Q: The target is a DUF218 domain-containing protein from Oceanobacillus.

Target sequence: MKMLKRLSYIITTLFGIQLLFLLARRFLIVNERPKKADVIIVLSGGPGRLEKGAALFKEGNADQLMLTNSNDTWATAQEAIELGIPEDKLILEERAISTHTNAIYALEKMKEQQLTSAIIISSDFHMRRVRYIFSKVYENTGIELTFVAAPYLKNDFLMEGWEIQTIFYEWVKTFGYWLGAYEVAEKD

Starting minibinder: SLAEDLRYIRRLRRRRDRAGRRLLRSSGKDGLAAFWEFVDAMHKLPQAEHEYRERLRAERRRRRQ

Predicted complex (target, then binder):
């Protein structure tokens, strides 16, 4: 009798923790409907992002595609060309080492080419931090941003360990940015 | 390739271990820097390991067909 009550309490607590992580996952995901823009900006650091950006480009959502930190193994100029993006439509940004520097150096490229609207592509779990950082950096620039997610998480009720770890550390990084700790910038 | 995935995973594990040791030995700004390096590696590792497993599964499916 007492053992069954203790097991029930443990199971209920684990279920509550699971629901907390589902909420944590849900608040990380930002995905807006694509809106035609001057450029599609593909943020490096994850699989599927370049493919999503290329698909939007081919659908006519922008006339140019920017690769941030284009020496990354996930989003190279050669891979974009292989996906059908004309080389003369590529803008290469090669200095970024973090989400914060992605926003800064992409803004410089946009100003150089007089671009005033962008679709920002990143992984679903990362987009809340991306939106926060880009919105802060692009504040008062007059540049319109739309944040479109490349699907990455399975979005199943039962999360795998790798997803739980990804969500947990994404929140740790998000809190770090909210507290202004981005000066010790992560390579992202 | 699978080999590139493994090299990347090993690099991330080395970064995690170095950052962890620095974190335990350091304080102040040096400890904070080590903490963020550890967090970055811990954030990237599960994704890299998952992608390696998915690529390995895809390779095995192709061999069976």
């Amino acid at each position: 009798m007492k053992m069954l009550k203790r097991l029930s309490y443990i199971i209920t607590t684990l279920f509550g923790i699971q629901l907390l992580f589902l909420l944590a996952r849900r608040f990380l995901i930002v995905n807006e409907r694509p809106k035609k823009a001057d450029v599609i900006i593909v943020l490096s650091g994850g699989p599927g992002r370049l493919e999503k950006g290329a698909a939007l480009f081919k659908e006519g959502n922008a006339d140019q595609l920017m690769l941030t930190n284009s020496n990354d193994t996930w989003a190279t100029a050669q891979e974009a060309i292989e996906l059908g993006i004309p080389e003369d439509k590529l803008i290469l940004e090669e200095r970024a080492i973090s989400t914060h520097t992605n926003a800064i150096y992409a803004l410089e490229k946009m100003k150089e080419q007089q671009l005033t609207s962008a679709i920002i592509i990143s992984s679903d779990f990362h987009m809340r931090r991306v939106r926060y950082i880009f919105s802060k950096v692009y504040e008062n620039t007059g540049i319109e941003l739309t944040f479109v997610a490349a699907p990455y998480l399975k979005n199943d009720f039962l999360m795998e360990g790798w997803e739980i770890q990804t969500i947990f550390y994404e929140w740790v990084k998000t809190f770090g940015y909210w507290l202004g700790a981005y000066e010790v910038a992560e390579k992202d | 390739s699978l080999a590139e995935d493994l090299r990347y995973i090993r690099r991330l594990r080395r970064r995690r271990d170095r950052a962890g040791r620095r974190l335990l030995r350091s304080s102040g700004k040096d400890g904070l820097a080590a903490f963020w390096e550890f967090v970055d590696a811990m954030h990237k590792l599960p994704q890299a390991e998952h992608e390696y497993r998915e690529r390995l599964r895809a390779e095995r499916r192709r061999r069976r067909q």

A: All structures and binding effects here are computed predictions, and none has been measured.

Q: What is the verdict on V39T with D40H in the binder?

A: Neutral, as predicted, so the starting design remains the incumbent. Both positions lie in helix 2. Threonine, shaped much like valine, keeps the packing against target Y169, V172 and K173. H40 trades a salt bridge with target K173 for hydrogen bonds to K173 and D72, which may compensate.

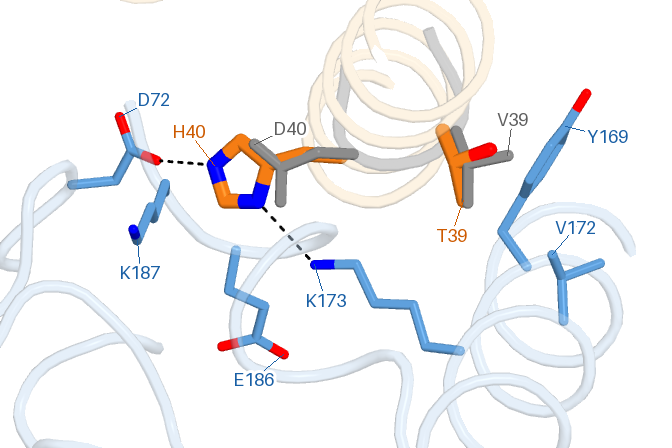
Binder substitutions D40H and V39T near target D72, Y169, V172 and K173, with old side chains gray, new ones orange and target residues blue. Each close-up shows one of several predicted models, with close polar atoms joined by dashes; the text counts only contacts that most of the models share.

Q: Does the H43F, H50R variant bind more tightly than the incumbent?

A: No; predicted binding is far weaker, and the pair is dropped. In helix 2, H43 hydrogen-bonds to target E170 and H50 to target W162. Phenylalanine cannot make the former bond, and arginine may fit poorly against W162, but the variant has no reliable pose to confirm either idea.

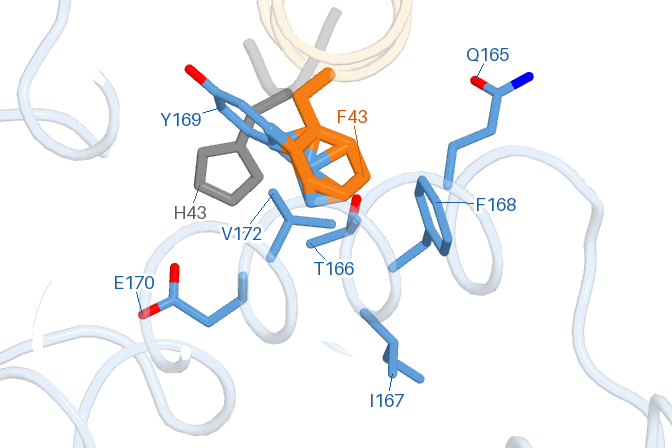
Binder H43F near target T166, Y169 and E170.

Q: Good or bad for binding: L23M with K29R?

A: Good, by prediction, and this becomes the incumbent. Neither position 23 in helix 1 nor 29 in helix 2 steadily touches the target, before or after, so contacts do not explain the gain.

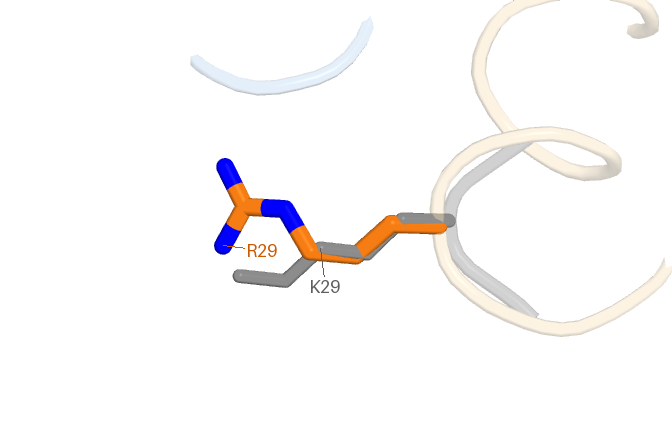
Binder K29R, with no target residue near enough to draw.

Q: How does binding shift, if at all, with R11T, D40E, H50Y and E51W?

A: The modelled shift is sharply downward, so the incumbent stays. Position 11 in helix 1 makes no steady contact, and E40 keeps the salt bridge with target K173. Y50 and W51 pack against target P47 and nearby aromatics, but the hydrogen bonds to target W162 and Y152 vanish. Binder H43 and Q47 also lose touch with target T166, and Q47 with F125, suggesting that the larger rings unseat the helix.

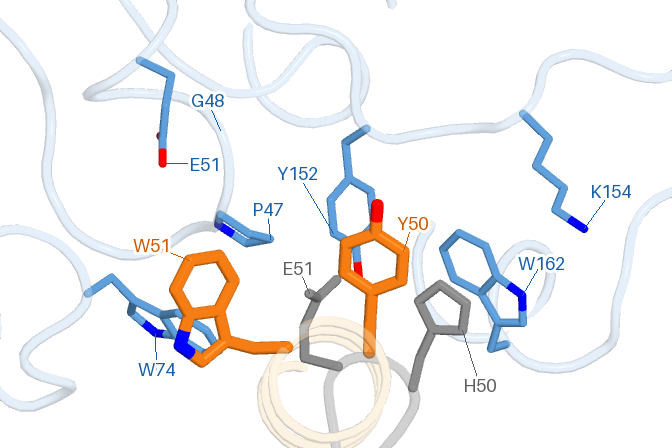
Binder E51W and H50Y near target P47, W74, Y152 and W162.

Q: True or false: Y8F, R15M, P46L and Q47N together change binding very little.

A: False; predicted binding deteriorates greatly, and they are discarded. Binder Y8 and R15, in helix 1, have no steady contacts to lose. In helix 2, P46 rests on target W162 and Q165, and Q47 on target F125, Y152 and T166. Leucine may crowd the first site or asparagine underfill the second, though no dependable pose emerges.

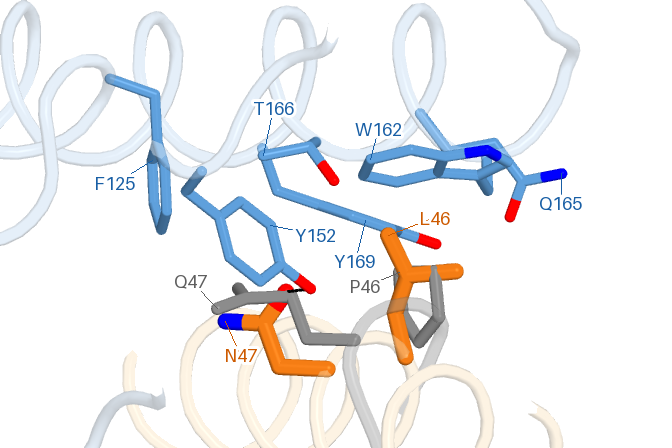
Binder P46L and Q47N near target F125, Y152, W162, Q165 and T166.

Q: Verdict on R11I, R29M, W36Y and M42L?

A: Strongly detrimental in the prediction, so none is kept. Binder positions 11 and 29 lack steady contacts. W36, in helix 2, covers target V172, G176, A181 and A185, while M42 lies against target Y169. Branched leucine might fit there less well than flexible methionine, but with the pose uncertain, the cause is unresolved.

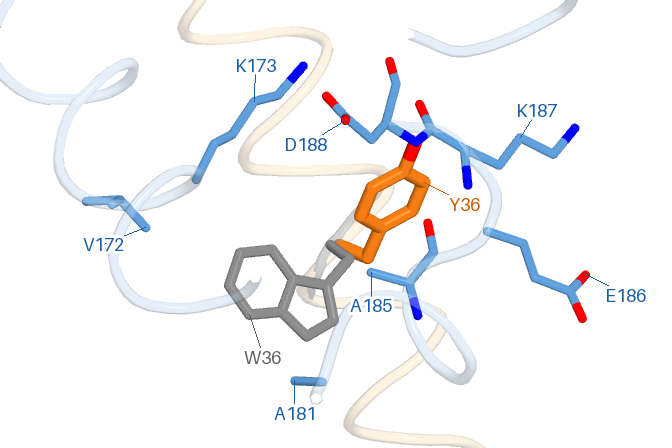
Binder W36Y, laid onto the earlier design's pose, near target V172, K173, A181 and A185.

Q: Does the F38W, Q47I variant bind more tightly?

A: Yes, it is predicted to, and it becomes the incumbent. In helix 2, F38 only grazes target Y169, whereas the larger W38 packs against it, although binder V39 loses that contact. I47 keeps glutamine's target partners, F125, Y152 and T166, and its nonpolar side chain plausibly suits this largely aromatic patch better. Either substitution could supply the gain.

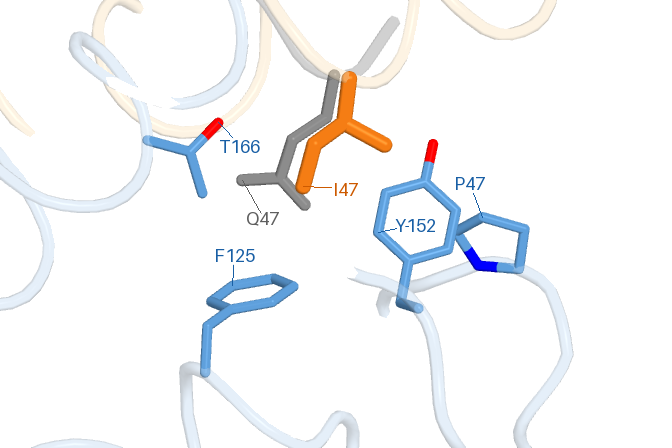
Binder Q47I near target P47, F125, Y152 and T166.

Q: Good or bad: P46M with H50F?

A: Very bad for predicted binding, and the incumbent stands. Both original residues lean on target W162. Methionine adds length, while phenylalanine removes histidine's hydrogen bond. Either could disturb the fit, but the variant cannot be placed with confidence.

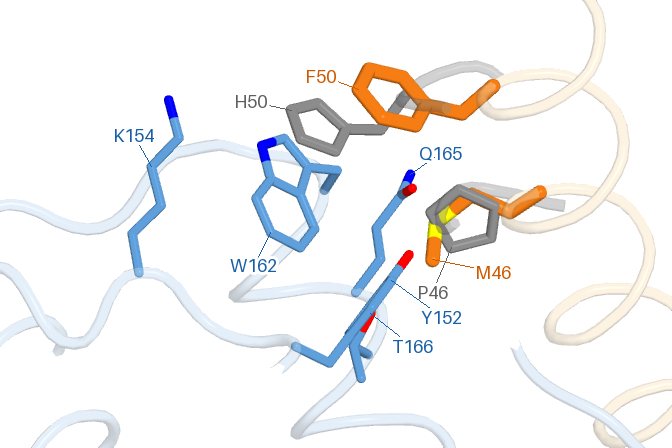
Binder P46M and H50F near target W162 and Q165.

Q: How does binding shift with R11Y, D40E, H50L and E51F?

A: Far downward in the prediction, so the set is rejected, and no trustworthy pose remains. In the incumbent, R11 just brushes target D188, and D40 pairs with target K173. As in the trial with H50Y and E51W, the new residues replace side chains that hydrogen-bond to target W162 and Y152. That may be the common problem, although D40E also appears in both.

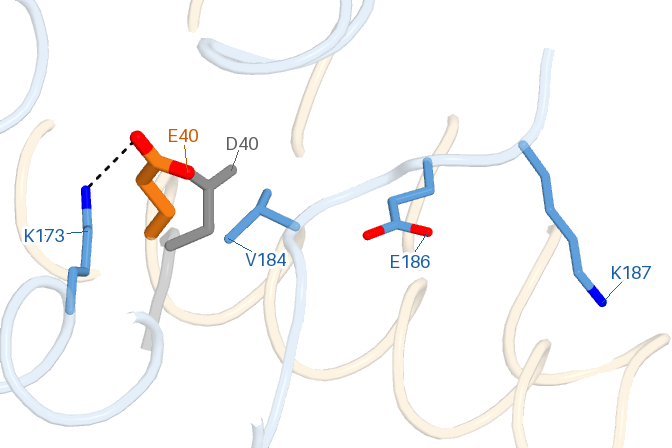
Binder D40E near target K173, E186 and K187.

Q: True or false: G20A, W36F, H43Q and P46V change binding very little.

A: False; predicted binding improves, making this the incumbent. Q43 keeps hydrogen bonds to target E170 and K173 and adds one to the backbone of T166. V46 packs on target W162 and Q165, as proline does. F36 retains target G176 and A181 but gives up V172 and V184. A20, in helix 1, has no steady contact, though alanine generally favors a helix more than glycine or proline does, and removing both may steady the fold.

Elsewhere, binder Y8 and R15 now engage target D72, binder D40 leaves the like-charged target E186, and W38 loses target Y169. No single substitution can take the credit.

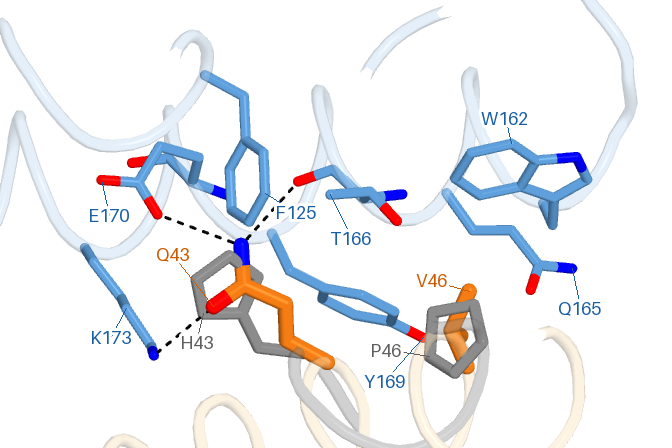
Binder H43Q and P46V near target W162, Q165, T166, E170 and K173.

Q: Verdict on R29K, V46I, I47V and E51P?

A: Detrimental, as modelled, so they are not carried forward. K29 only skims target V184, and I46 adds contact with target Y169. The shorter V47 gains a backbone hydrogen bond to target Y152 but loses T166. P51 gives up glutamate's hydrogen bond to Y152 and most of its packing, and may distort helix 2. The binder's hold on target D72 also loosens.

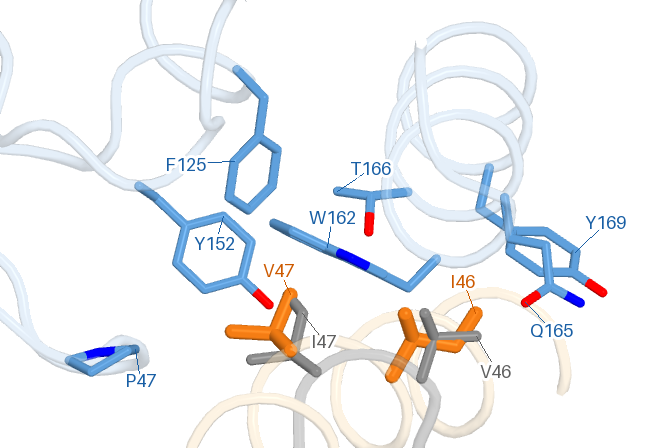
Binder I47V and V46I near target F125, Y152, W162, T166 and Y169.

Q: Does the V39Q, M42F variant bind more tightly?

A: No; it is expected to bind far more weakly and is set aside. Both original residues pack on target Y169, with V39 also against V172 and K173. A longer polar chain and a rigid ring may fit this surface poorly, though there is no credible pose to check.

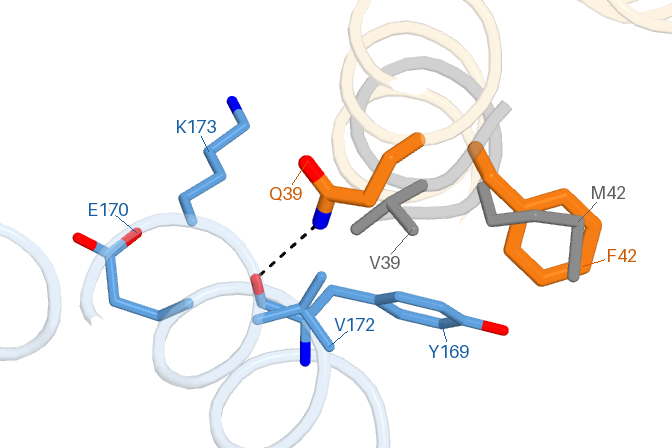
Binder V39Q and M42F near target Y169, V172 and K173.

Q: Good or bad: Y8E, R13E, L24R and F36Y?

A: Neither, by prediction, so the incumbent stays. E8 gives up tyrosine's contacts with target D72 and W74 and puts a negative charge beside D72. Y36 adds packing on target V172, perhaps offsetting this, and its tolerance here suggests tyrosine alone does not explain the earlier W36Y trial. Helix 1 positions 13 and 24 make no steady contact.

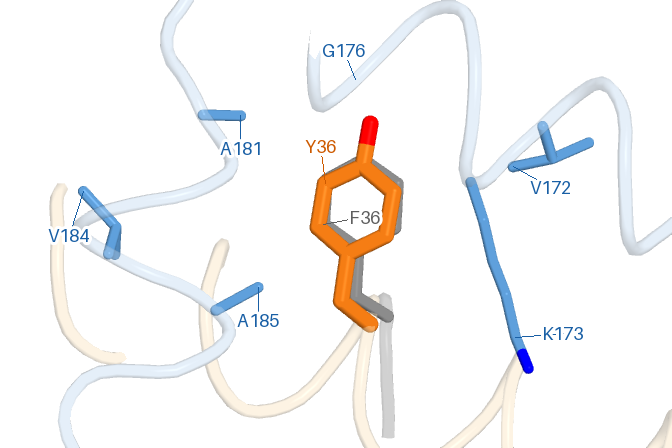
Binder F36Y near target V172, G176 and A181.

Q: How does binding shift with S1G, Y8E, R15I and G31R?

A: The prediction hardly shifts, and the incumbent is retained. Binder positions 1, at the chain's start, and 31, in helix 2, have no steady contacts. Positions 8 and 15 both let go of target D72, which suggests those helix 1 contacts contribute little.

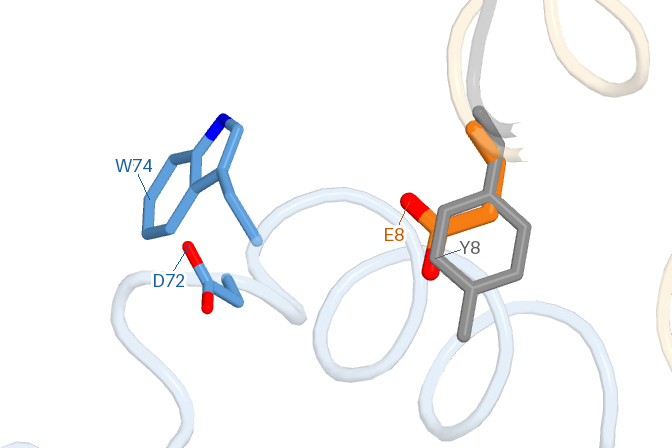
Binder Y8E near target D72 and W74.

Q: True or false: R15I with R55H changes binding very little.

A: True, as predicted, so the incumbent holds. I15 loses the salt bridge with target D72, and binder K44 stops packing there too. Position 55 in helix 2 makes no steady contact either way. The R15 salt bridge again looks dispensable.

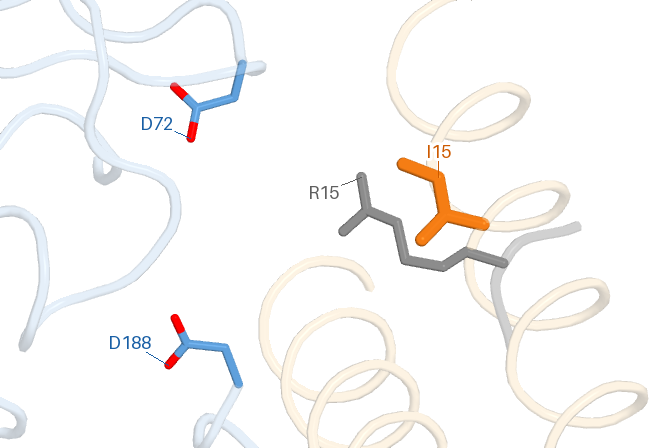
Binder R15I near target D72 and D188.

Q: Which design is best overall?

A: The one carrying G20A, L23M, K29R, W36F, F38W, H43Q, P46V and Q47I. It is predicted to bind far better than the start, with a confidently modelled interface.

Final sequence: SLAEDLRYIRRLRRRRDRAARRMLRSSGRDGLAAFFEWVDAMQKLVIAEHEYRERLRAERRRRRQ

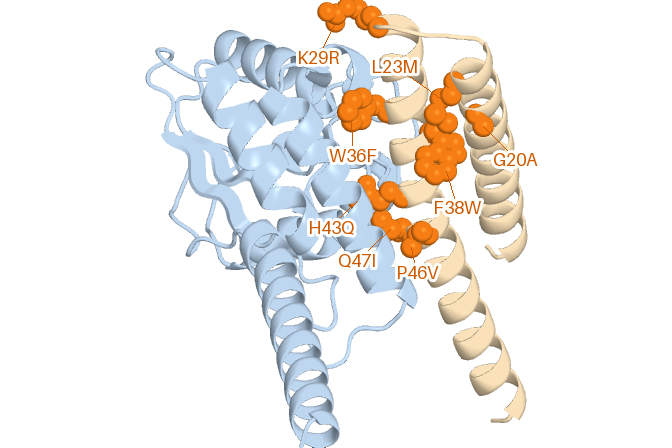
The final complex, with the target pale blue, the binder pale orange and side chains that differ from the start as orange spheres.

Q: What does this target want from a binder?

A: The predictions favor an interface carried by helix 2, though substitutions always come in groups, so individual preferences are inferences. They favor an aromatic at binder position 36 over target G176 and A181, compact valine or threonine at 39, and methionine at 42 against target Y169. Position 40 suits a polar partner for target K173, and 43 a hydrogen-bonding residue such as glutamine for target E170 and K173. Small valine at 46 suits target W162, and isoleucine at 47 suits target F125 and Y152.

They also favor keeping binder H50 against target W162 and binder E51 bonded to target Y152, since every trial replacing either fares worse. Other changes to avoid are glutamine at 39, leucine or phenylalanine at 42, phenylalanine at 43 and longer side chains at 46. The contacts from helix 1 to target D72 appear optional.